The target is SH3BG protein from Neognathae.

Target sequence: SLIFIYCISRSNGMLFFLFPTQIKKKQQEVVGFLEANKIDFQQMDIAGDEDNRKWMRENVPGEKKPQNGIPLPPQIFNEERYCGDFESFFSAKEENIIYSFLGLAPPPGTKVCTAVLPWGSFI

Starting minibinder sequence: ETIIDYLKRRGRAVLLARNPNTGALIRVIFHYLGEDDENDEKPFRVEVIAKNGTIIESLRMDEDEAEVILMSYLADGAEPIDGNDALLALLQ

Predicted structure:
Amino acid sequence: SLIFIYCISRSNGMLFFLFPTQIKKKQQEVVGFLEANKIDFQQMDIAGDEDNRKWMRENVPGEKKPQNGIPLPPQIFNEERYCGDFESFFSAKEENIIYSFLGLAPPPGTKVCTAVLPWGSFI
Amino acid sequence: ETIIDYLKRRGRAVLLARNPNTGALIRVIFHYLGEDDENDEKPFRVEVIAKNGTIIESLRMDEDEAEVILMSYLADGAEPIDGNDALLALLQ
């Protein structure tokens, strides 16, 4: 499956530079992790692309939206399945469950951490 | 009231923030220009202004872009100034 990251693309030029450091750092941390682990992904720009922005707003679950605002990037999906925002991603990394969080099979040789993990066999 | 409704009502909001690349103090000013035919597609303008008054960036944008940028700065710790401190309560 393919991971989609709804984020602010550098291709927006000046609009990209208007965004504050923290949001850019968060999305780069997600992108950098996927690149370092050779996970296939596609970035979906929400700053200059109205269709991507609308899709993201409509598909982030209500419990993860600000009550009267737009969900902040980055937002992470596996195909059309919502994985989470940056806080969820960070927690998944800290708990060593990142592949489960992304809905991906772990890489070969990955330890099975505990009996409570949802998979019962090595891949 | 949403933060974007606040901005539409006030017409303008000013934040004190730090340039992420240099650490320098900047002002980020959000303008609501109205939704008449001339402004219909991009009714907002955001300006980033250096301490000495130089306009570093100025860009027209739609409502969603302005909201994301405004929320991003507030979440990053930017300080509302010039009577805009109510924005902090709206983040809840």

All structures and binding effects here are computed, and confirming them would take experiments.

## Variant 1: V46I

V46I adds a methyl group in strand 3 of the binder, whose starting contacts are unknown because it cannot be placed reliably on the target. Predicted binding is essentially unchanged. The placement stays uncertain, and the starting sequence remains the working design.

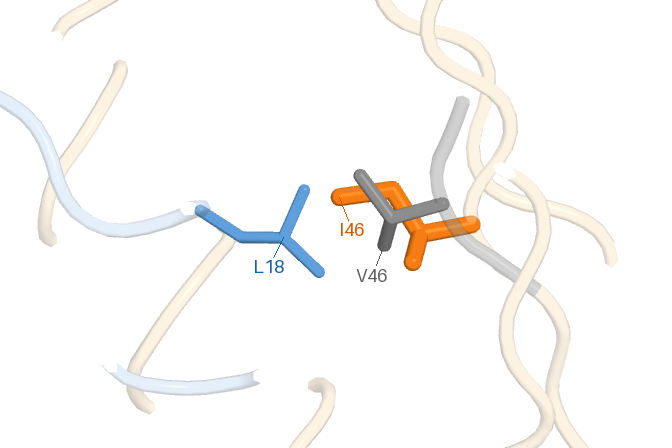
V46I near target L18, with the old side chain in gray, the new one in orange and the target in blue. Only one of the repeated predictions is pictured each time, with dashes for its possible hydrogen bonds; the text counts only contacts that most of the models share.

## Variant 2: D76Q

D76Q replaces an acid in binder helix 2, which has no assignable contacts, with a neutral amide. The variant is expected to be a weaker binder and is dropped. It too lacks a dependable binding mode, so no contact explains the decline.

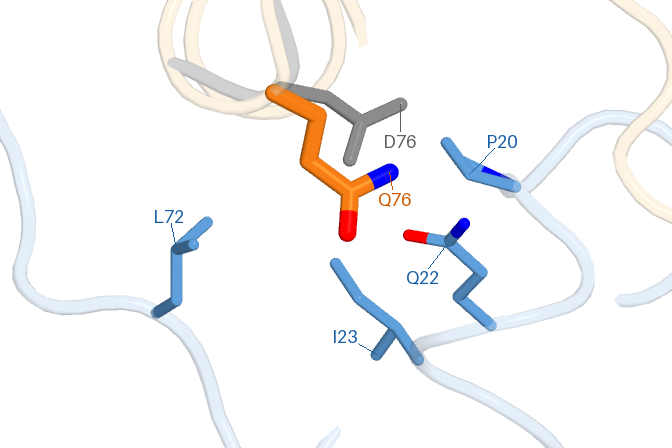
D76Q with target P20, Q22, I23 and L72, the old binder superimposed on the new pose.

## Variant 3: D76A

D76A trims the same aspartate to a methyl group. Predicted binding is much stronger, and the substitution enters the working design. The binder now takes a defined position, with A76 against target P20. A nonpolar surface probably suits the proline ring better than the polar ends of aspartate or glutamine do.

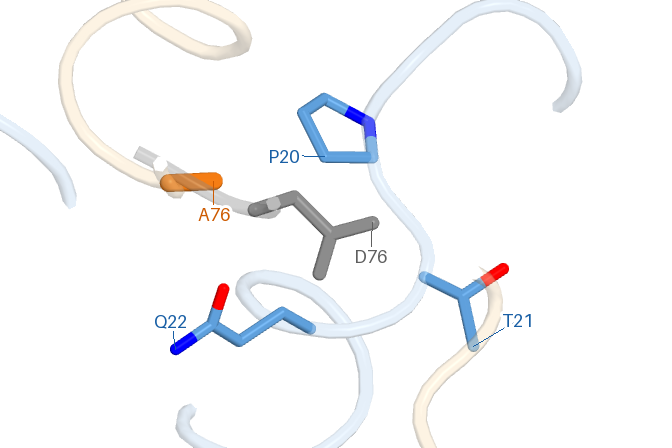
D76A with target P20, T21 and Q22.

## Variant 4: N19H/S58D

N19H/S58D changes binder N19 in strand 1, which grazes target T21, and binder S58 in strand 4, which has no lasting target contact. The pair is expected to hurt badly and is discarded. Neither new residue engages the target, while binder L59, V68 and Y73 lose contact with target L15, R53 and F19, respectively. The effect appears indirect and cannot be assigned to either substitution.

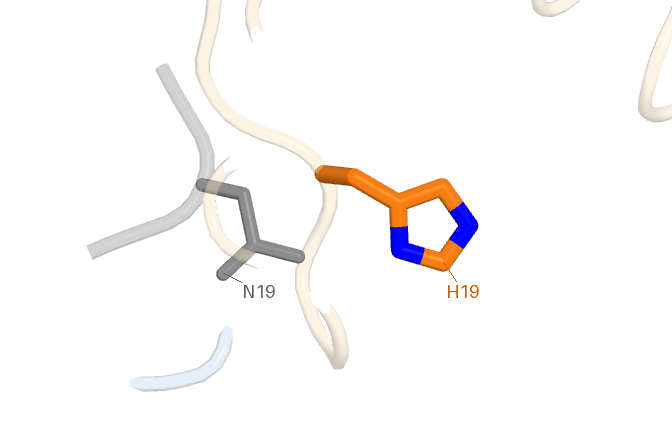
N19H, with the old binder superimposed on the new pose and no target residue close enough to draw.

## Variant 5: E57M

E57M removes a charge from binder strand 4, where the glutamate rests against target F17 and L18. Predicted binding is much weaker, so the working design stands. The methionine keeps both contacts and adds target M14, but binder M61 separates from target L15 and binder V68 from target R53. A seemingly good hydrophobic match may thus disturb the fit elsewhere, although helix 2 also gains contacts with target R53 and R57.

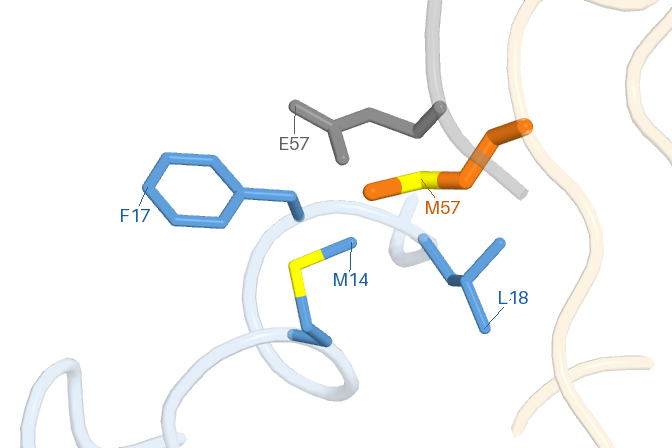
E57M with target M14, F17 and L18.

## Variant 6: E57M/V68L

E57M/V68L combines that methionine with a longer side chain in helix 2, where binder V68 touches target F19 and R53. This variant is expected to be a stronger binder, and both substitutions are carried forward.

Binder M57 again meets target M14, F17 and L18, while binder L68 settles among target F19, I46 and I70. Since E57M alone is unfavorable, V68L accounts for the reversal, probably by reaching a hydrophobic pocket that valine cannot fill. Whether the methionine helps alongside the leucine is untested.

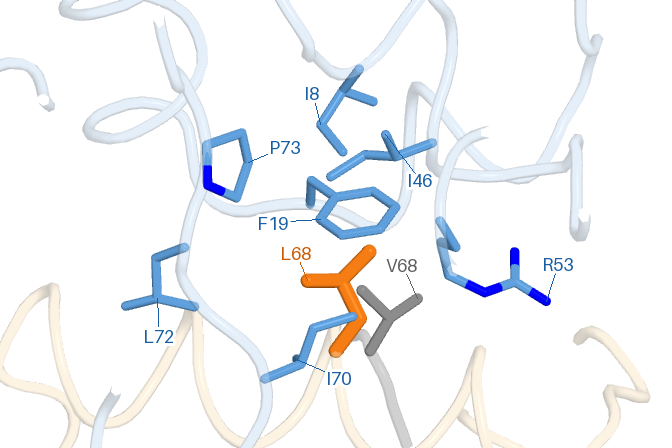
V68L with surrounding target residues, including F19, I46, R53 and I70.

## Variant 7: Y73M

Y73M replaces a helix 2 tyrosine that lies against target L18, F19 and P20 and hydrogen-bonds to the L18 backbone. It is expected to hurt greatly and is not kept. Methionine retains only the packing with target L18, and binder P20 and N21 lose their contacts with target T21, Q22 and K25. Giving up a hydrogen bond and broad packing without adequate replacement is the likely cost.

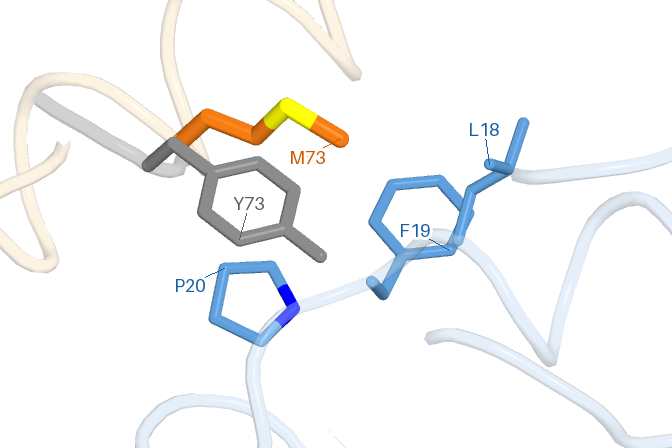
Y73M with target L18, F19 and P20.

## Variant 8: E65L/Y73R

E65L/Y73R changes the same tyrosine along with binder E65, a helix 2 residue touching target L15. Predicted binding is stronger, and the pair joins the working design.

Binder R73 preserves the hydrogen bond to the target L18 backbone and the contact with target P20, while binder L65 lies against target A47 and R53. Binder N19, P20 and I26 now gather around target F17, as loop contacts with target T21, Q22 and K25 disappear. Added nonpolar packing with a retained hydrogen bond may explain the gain, but neither substitution is tested alone.

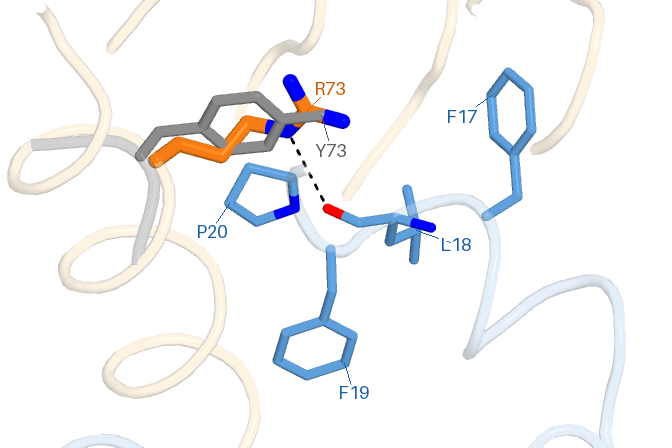
Y73R with target F17, L18, F19 and P20.

## Variant 9: E38P/E79Q

E38P/E79Q removes two binder loop acids, neither in sustained contact with the target. Predicted binding stays about level, and the pair is not adopted. The new residues also remain clear of the target, which probably explains the lack of effect.

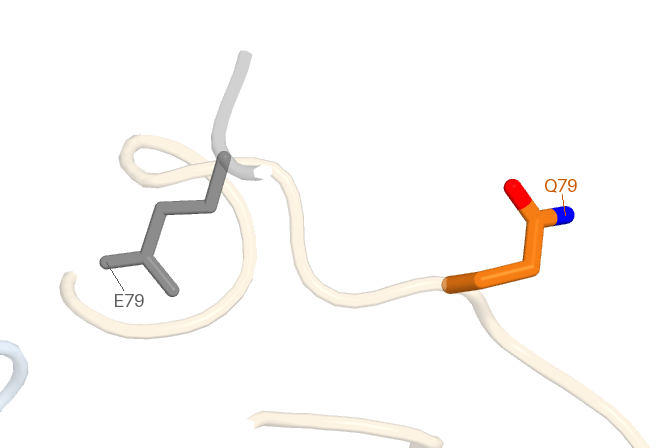
E79Q, with the old binder superimposed on the new pose and no target residue near enough to show.

## Variant 10: D5E/D62P

D5E/D62P alters binder D5, outside the interface in helix 1, and binder D62, a loop residue that forms a salt bridge with target R53 but sits near the like charge of target E50. Little change in binding is expected, and the working design stands. Binder E5 makes no stable contact, and P62 only brushes target R53. Binder D64 switches its salt bridge from target R57 to R53, possibly standing in for the missing aspartate.

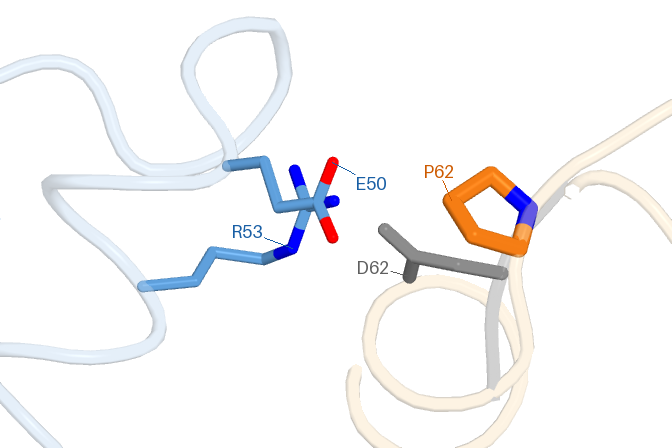
D62P with target E50 and R53.

## Variant 11: R73M/A76Y

R73M/A76Y replaces the arginine bonded to the target L18 backbone and the alanine now touching target P20 and Q22. The variant is expected to bind about as well as the working design and is not retained. Binder M73 touches target L18 without the hydrogen bond, whereas binder Y76 spreads over target P20, Q22, I23 and K26 and hydrogen-bonds to K26. A gain at one position may offset a loss at the other, and position 76 evidently has room for a ring.

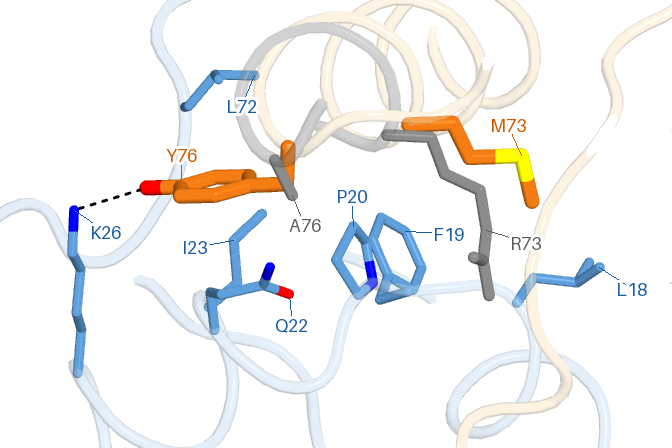
R73M/A76Y with target residues including L18, P20, Q22, I23 and K26.

## Variant 12: E67L/E79R

E67L/E79R changes the noncontacting binder E79 and binder E67 in helix 2, which pairs with target R57 and hydrogen-bonds to the target I70 backbone. Predicted binding is similar, so neither substitution is taken up. Binder L67 rests on target G69 and I70, and binder R79 stays off the target. Nonpolar packing may compensate for the lost polar interactions.

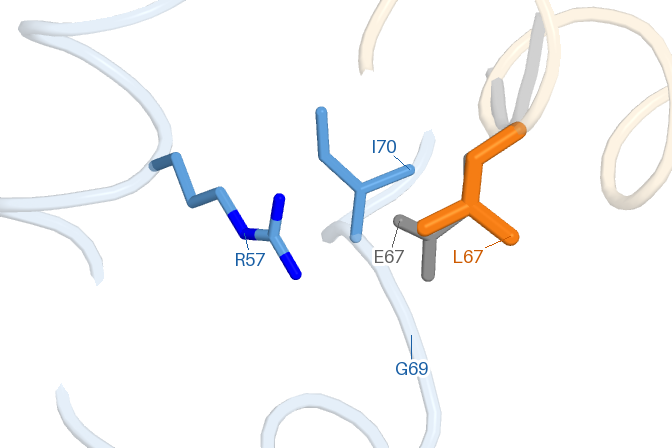
E67L with target R57, G69 and I70.

## Variant 13: M61Y/R73S

M61Y/R73S enlarges a strand 4 residue that skims target L18 and shortens the arginine that engages target L18 and P20. Predicted binding is far weaker, and the variant is set aside. Binder Y61 packs against target L15 and L18, but S73 makes no hydrogen bond to the target, and the binder's strands lose contacts with target M14, F17 and L18. The serine's short reach, the tyrosine's bulk or both could be responsible.

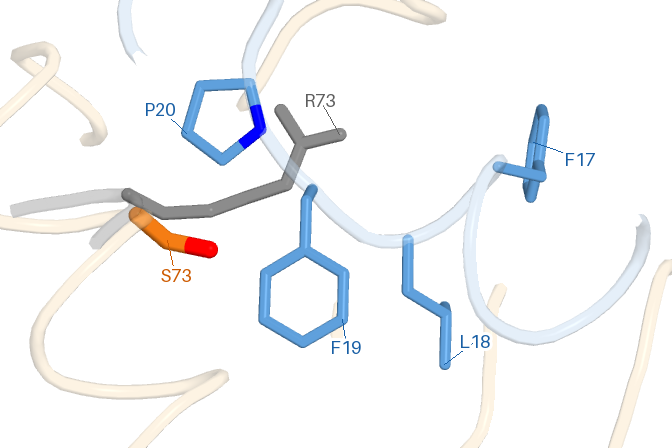
R73S with target F17, L18, F19 and P20.

## Variant 14: M61Q/L68G

M61Q/L68G makes position 61 polar and removes the binder side chain now seated among target F19, I46, I70 and L72. The result is expected to be a much weaker binder and is rejected. Binder Q61 has only marginal contact with target L15 and L18, as does G68 with target F19 and I70. An emptied pocket and glycine's tendency to destabilize helices are plausible causes, though M61Q may contribute.

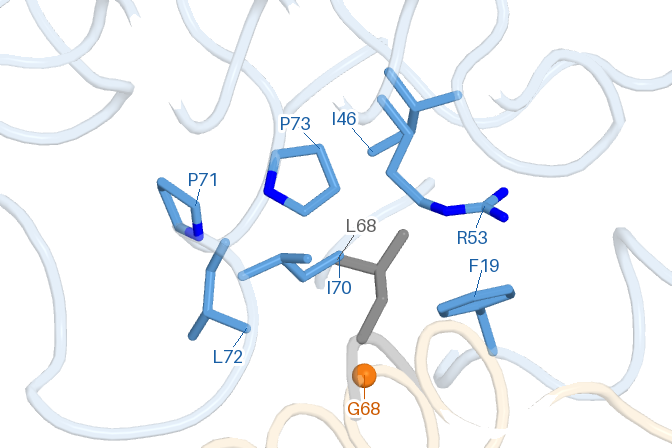
L68G with target residues including F19, I46, I70 and L72.

## Variant 15: D64F/S72L

D64F/S72L puts large hydrophobic groups in helix 2, where binder D64 pairs with target R57 and touches I70, and binder S72 touches target P20. The pair is expected to hurt severely and is not kept. The binder can no longer be positioned reliably, so its new contacts are unknown. Crowding is one possible cause; loss of the salt bridge with target R57 seems insufficient, since variant 10 tolerates it.

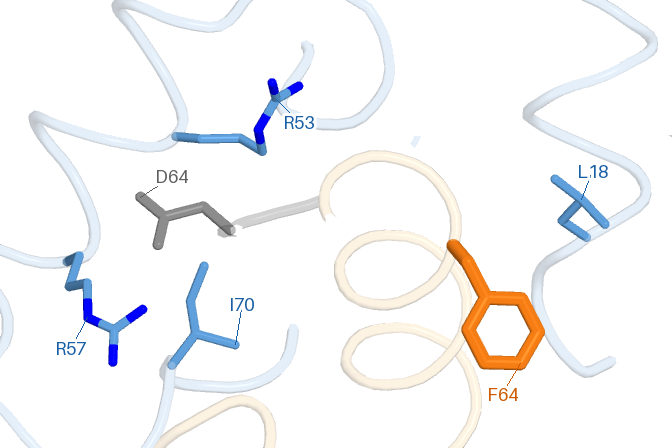
D64F with target L18, R53, R57 and I70, the variant overlaid on the earlier design's pose.

## Variant 16: L65Y/L68K

L65Y/L68K replaces two binder leucines, the first against target A47 and R53 and the second in the pocket beside target F19. Predicted binding is far weaker, and both leucines stay. No trustworthy binding mode emerges. Burying a lysine charge among hydrophobic residues is probably costly, and the larger tyrosine may add strain.

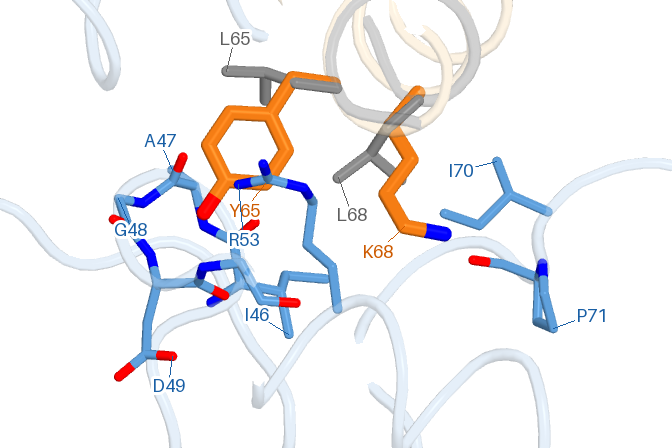
L65Y/L68K with target residues including I46, A47, R53 and I70, the variant overlaid on the earlier design's pose.

## Variant 17: T2Y/M57F

T2Y/M57F introduces rings at binder T2, which grazes target Q67, and binder M57, which spans target M14, F17 and L18. This variant is expected to be a weaker binder and is dropped. Binder Y2 meets target N68, while binder F57 keeps target M14 and L18 but trades F17 for L15. A rigid ring may follow this surface less well than methionine, although the two substitutions are not separated.

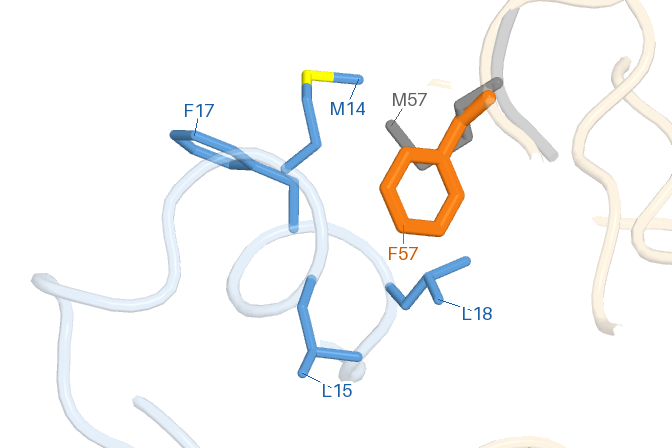
M57F with target M14, L15, F17 and L18.

## Variant 18: D62Q/D64I

D62Q/D64I removes the binder aspartates that form salt bridges with target R53 and R57. Predicted binding hardly moves, leaving the working design in place. Binder Q62 hydrogen-bonds to target E50 and R53, and binder I64 lies against both arginines. These contacts, with relief of the repulsion from target E50, may balance the lost charge pairs.

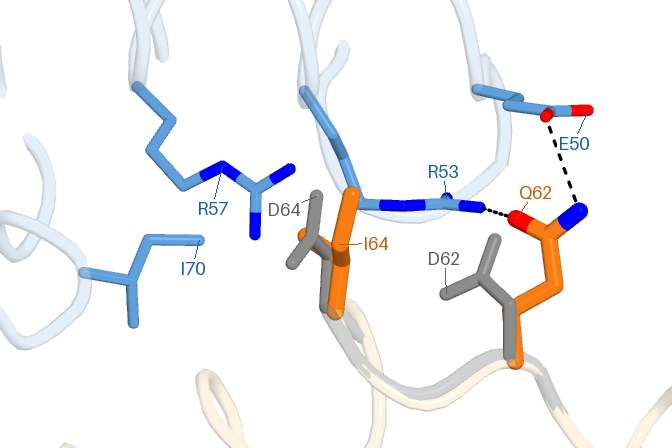
D62Q/D64I with target E50, R53, R57 and I70.

## Variant 19: M57A/S72D

M57A/S72D truncates the methionine covering target M14, F17 and L18 and turns the serine beside target P20 into an acid. It is expected to hurt substantially and is not adopted. Binder A57 reaches only target M14, and binder D72 sits against target F19, P20 and I23. Lost hydrophobic coverage and a charge on a nonpolar surface could each contribute.

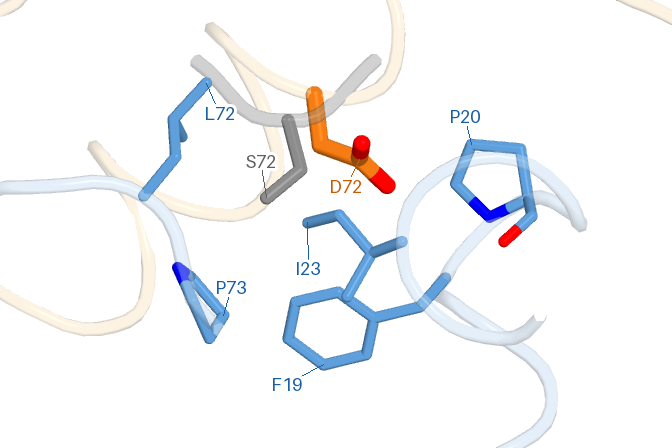
S72D with target F19, P20, I23, L72 and P73.

## The best design and what the predictions favor

The best design is variant 8, which carries E57M/E65L/V68L/Y73R/A76 in place of the starting E57, E65, V68, Y73 and D76. Its interface is confidently modelled, and it is expected to be a much stronger binder than the starting sequence.

Final sequence: ETIIDYLKRRGRAVLLARNPNTGALIRVIFHYLGEDDENDEKPFRVEVIAKNGTIIMSLRMDEDLAELILMSRLAAGAEPIDGNDALLALLQ

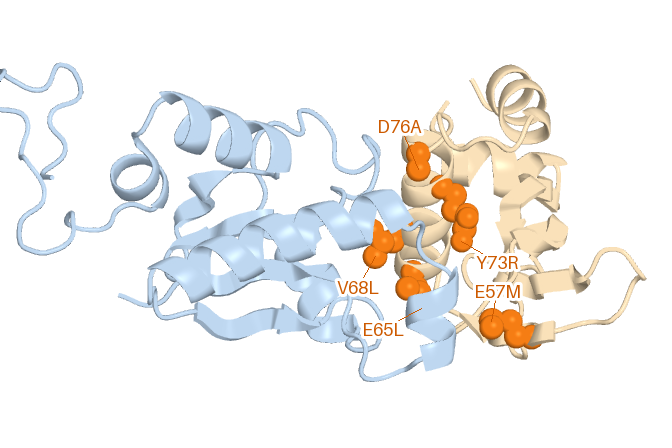
The final complex, with the target in pale blue, the binder in pale orange and the side chains that differ from the start as orange spheres.

The predictions favor a largely hydrophobic interface built on binder helix 2 and the neighboring strands. The clearest preferences are leucine at binder position 68, filling the pocket of target F19, I46, I70 and L72, and a nonpolar face at position 76 against target P20. Alanine serves there, and tyrosine is tolerated alongside R73M. Binder position 73 favors a long hydrogen-bond donor, arginine or tyrosine, that reaches the target L18 backbone.

With less direct support, leucine suits binder position 65, and methionine suits position 57 over target M14, F17 and L18, provided binder L68 is present. The acids at binder positions 62, 64 and 67 pair with target R53 and R57 but appear replaceable when other contacts form.

The predictions disfavor aspartate or glutamine at binder position 76 and uncompensated loss of the hydrogen bond at 73. On the evidence of paired substitutions, they also argue against glycine or lysine at 68, alanine or phenylalanine at 57, and leucine or aspartate in place of the small serine at 72.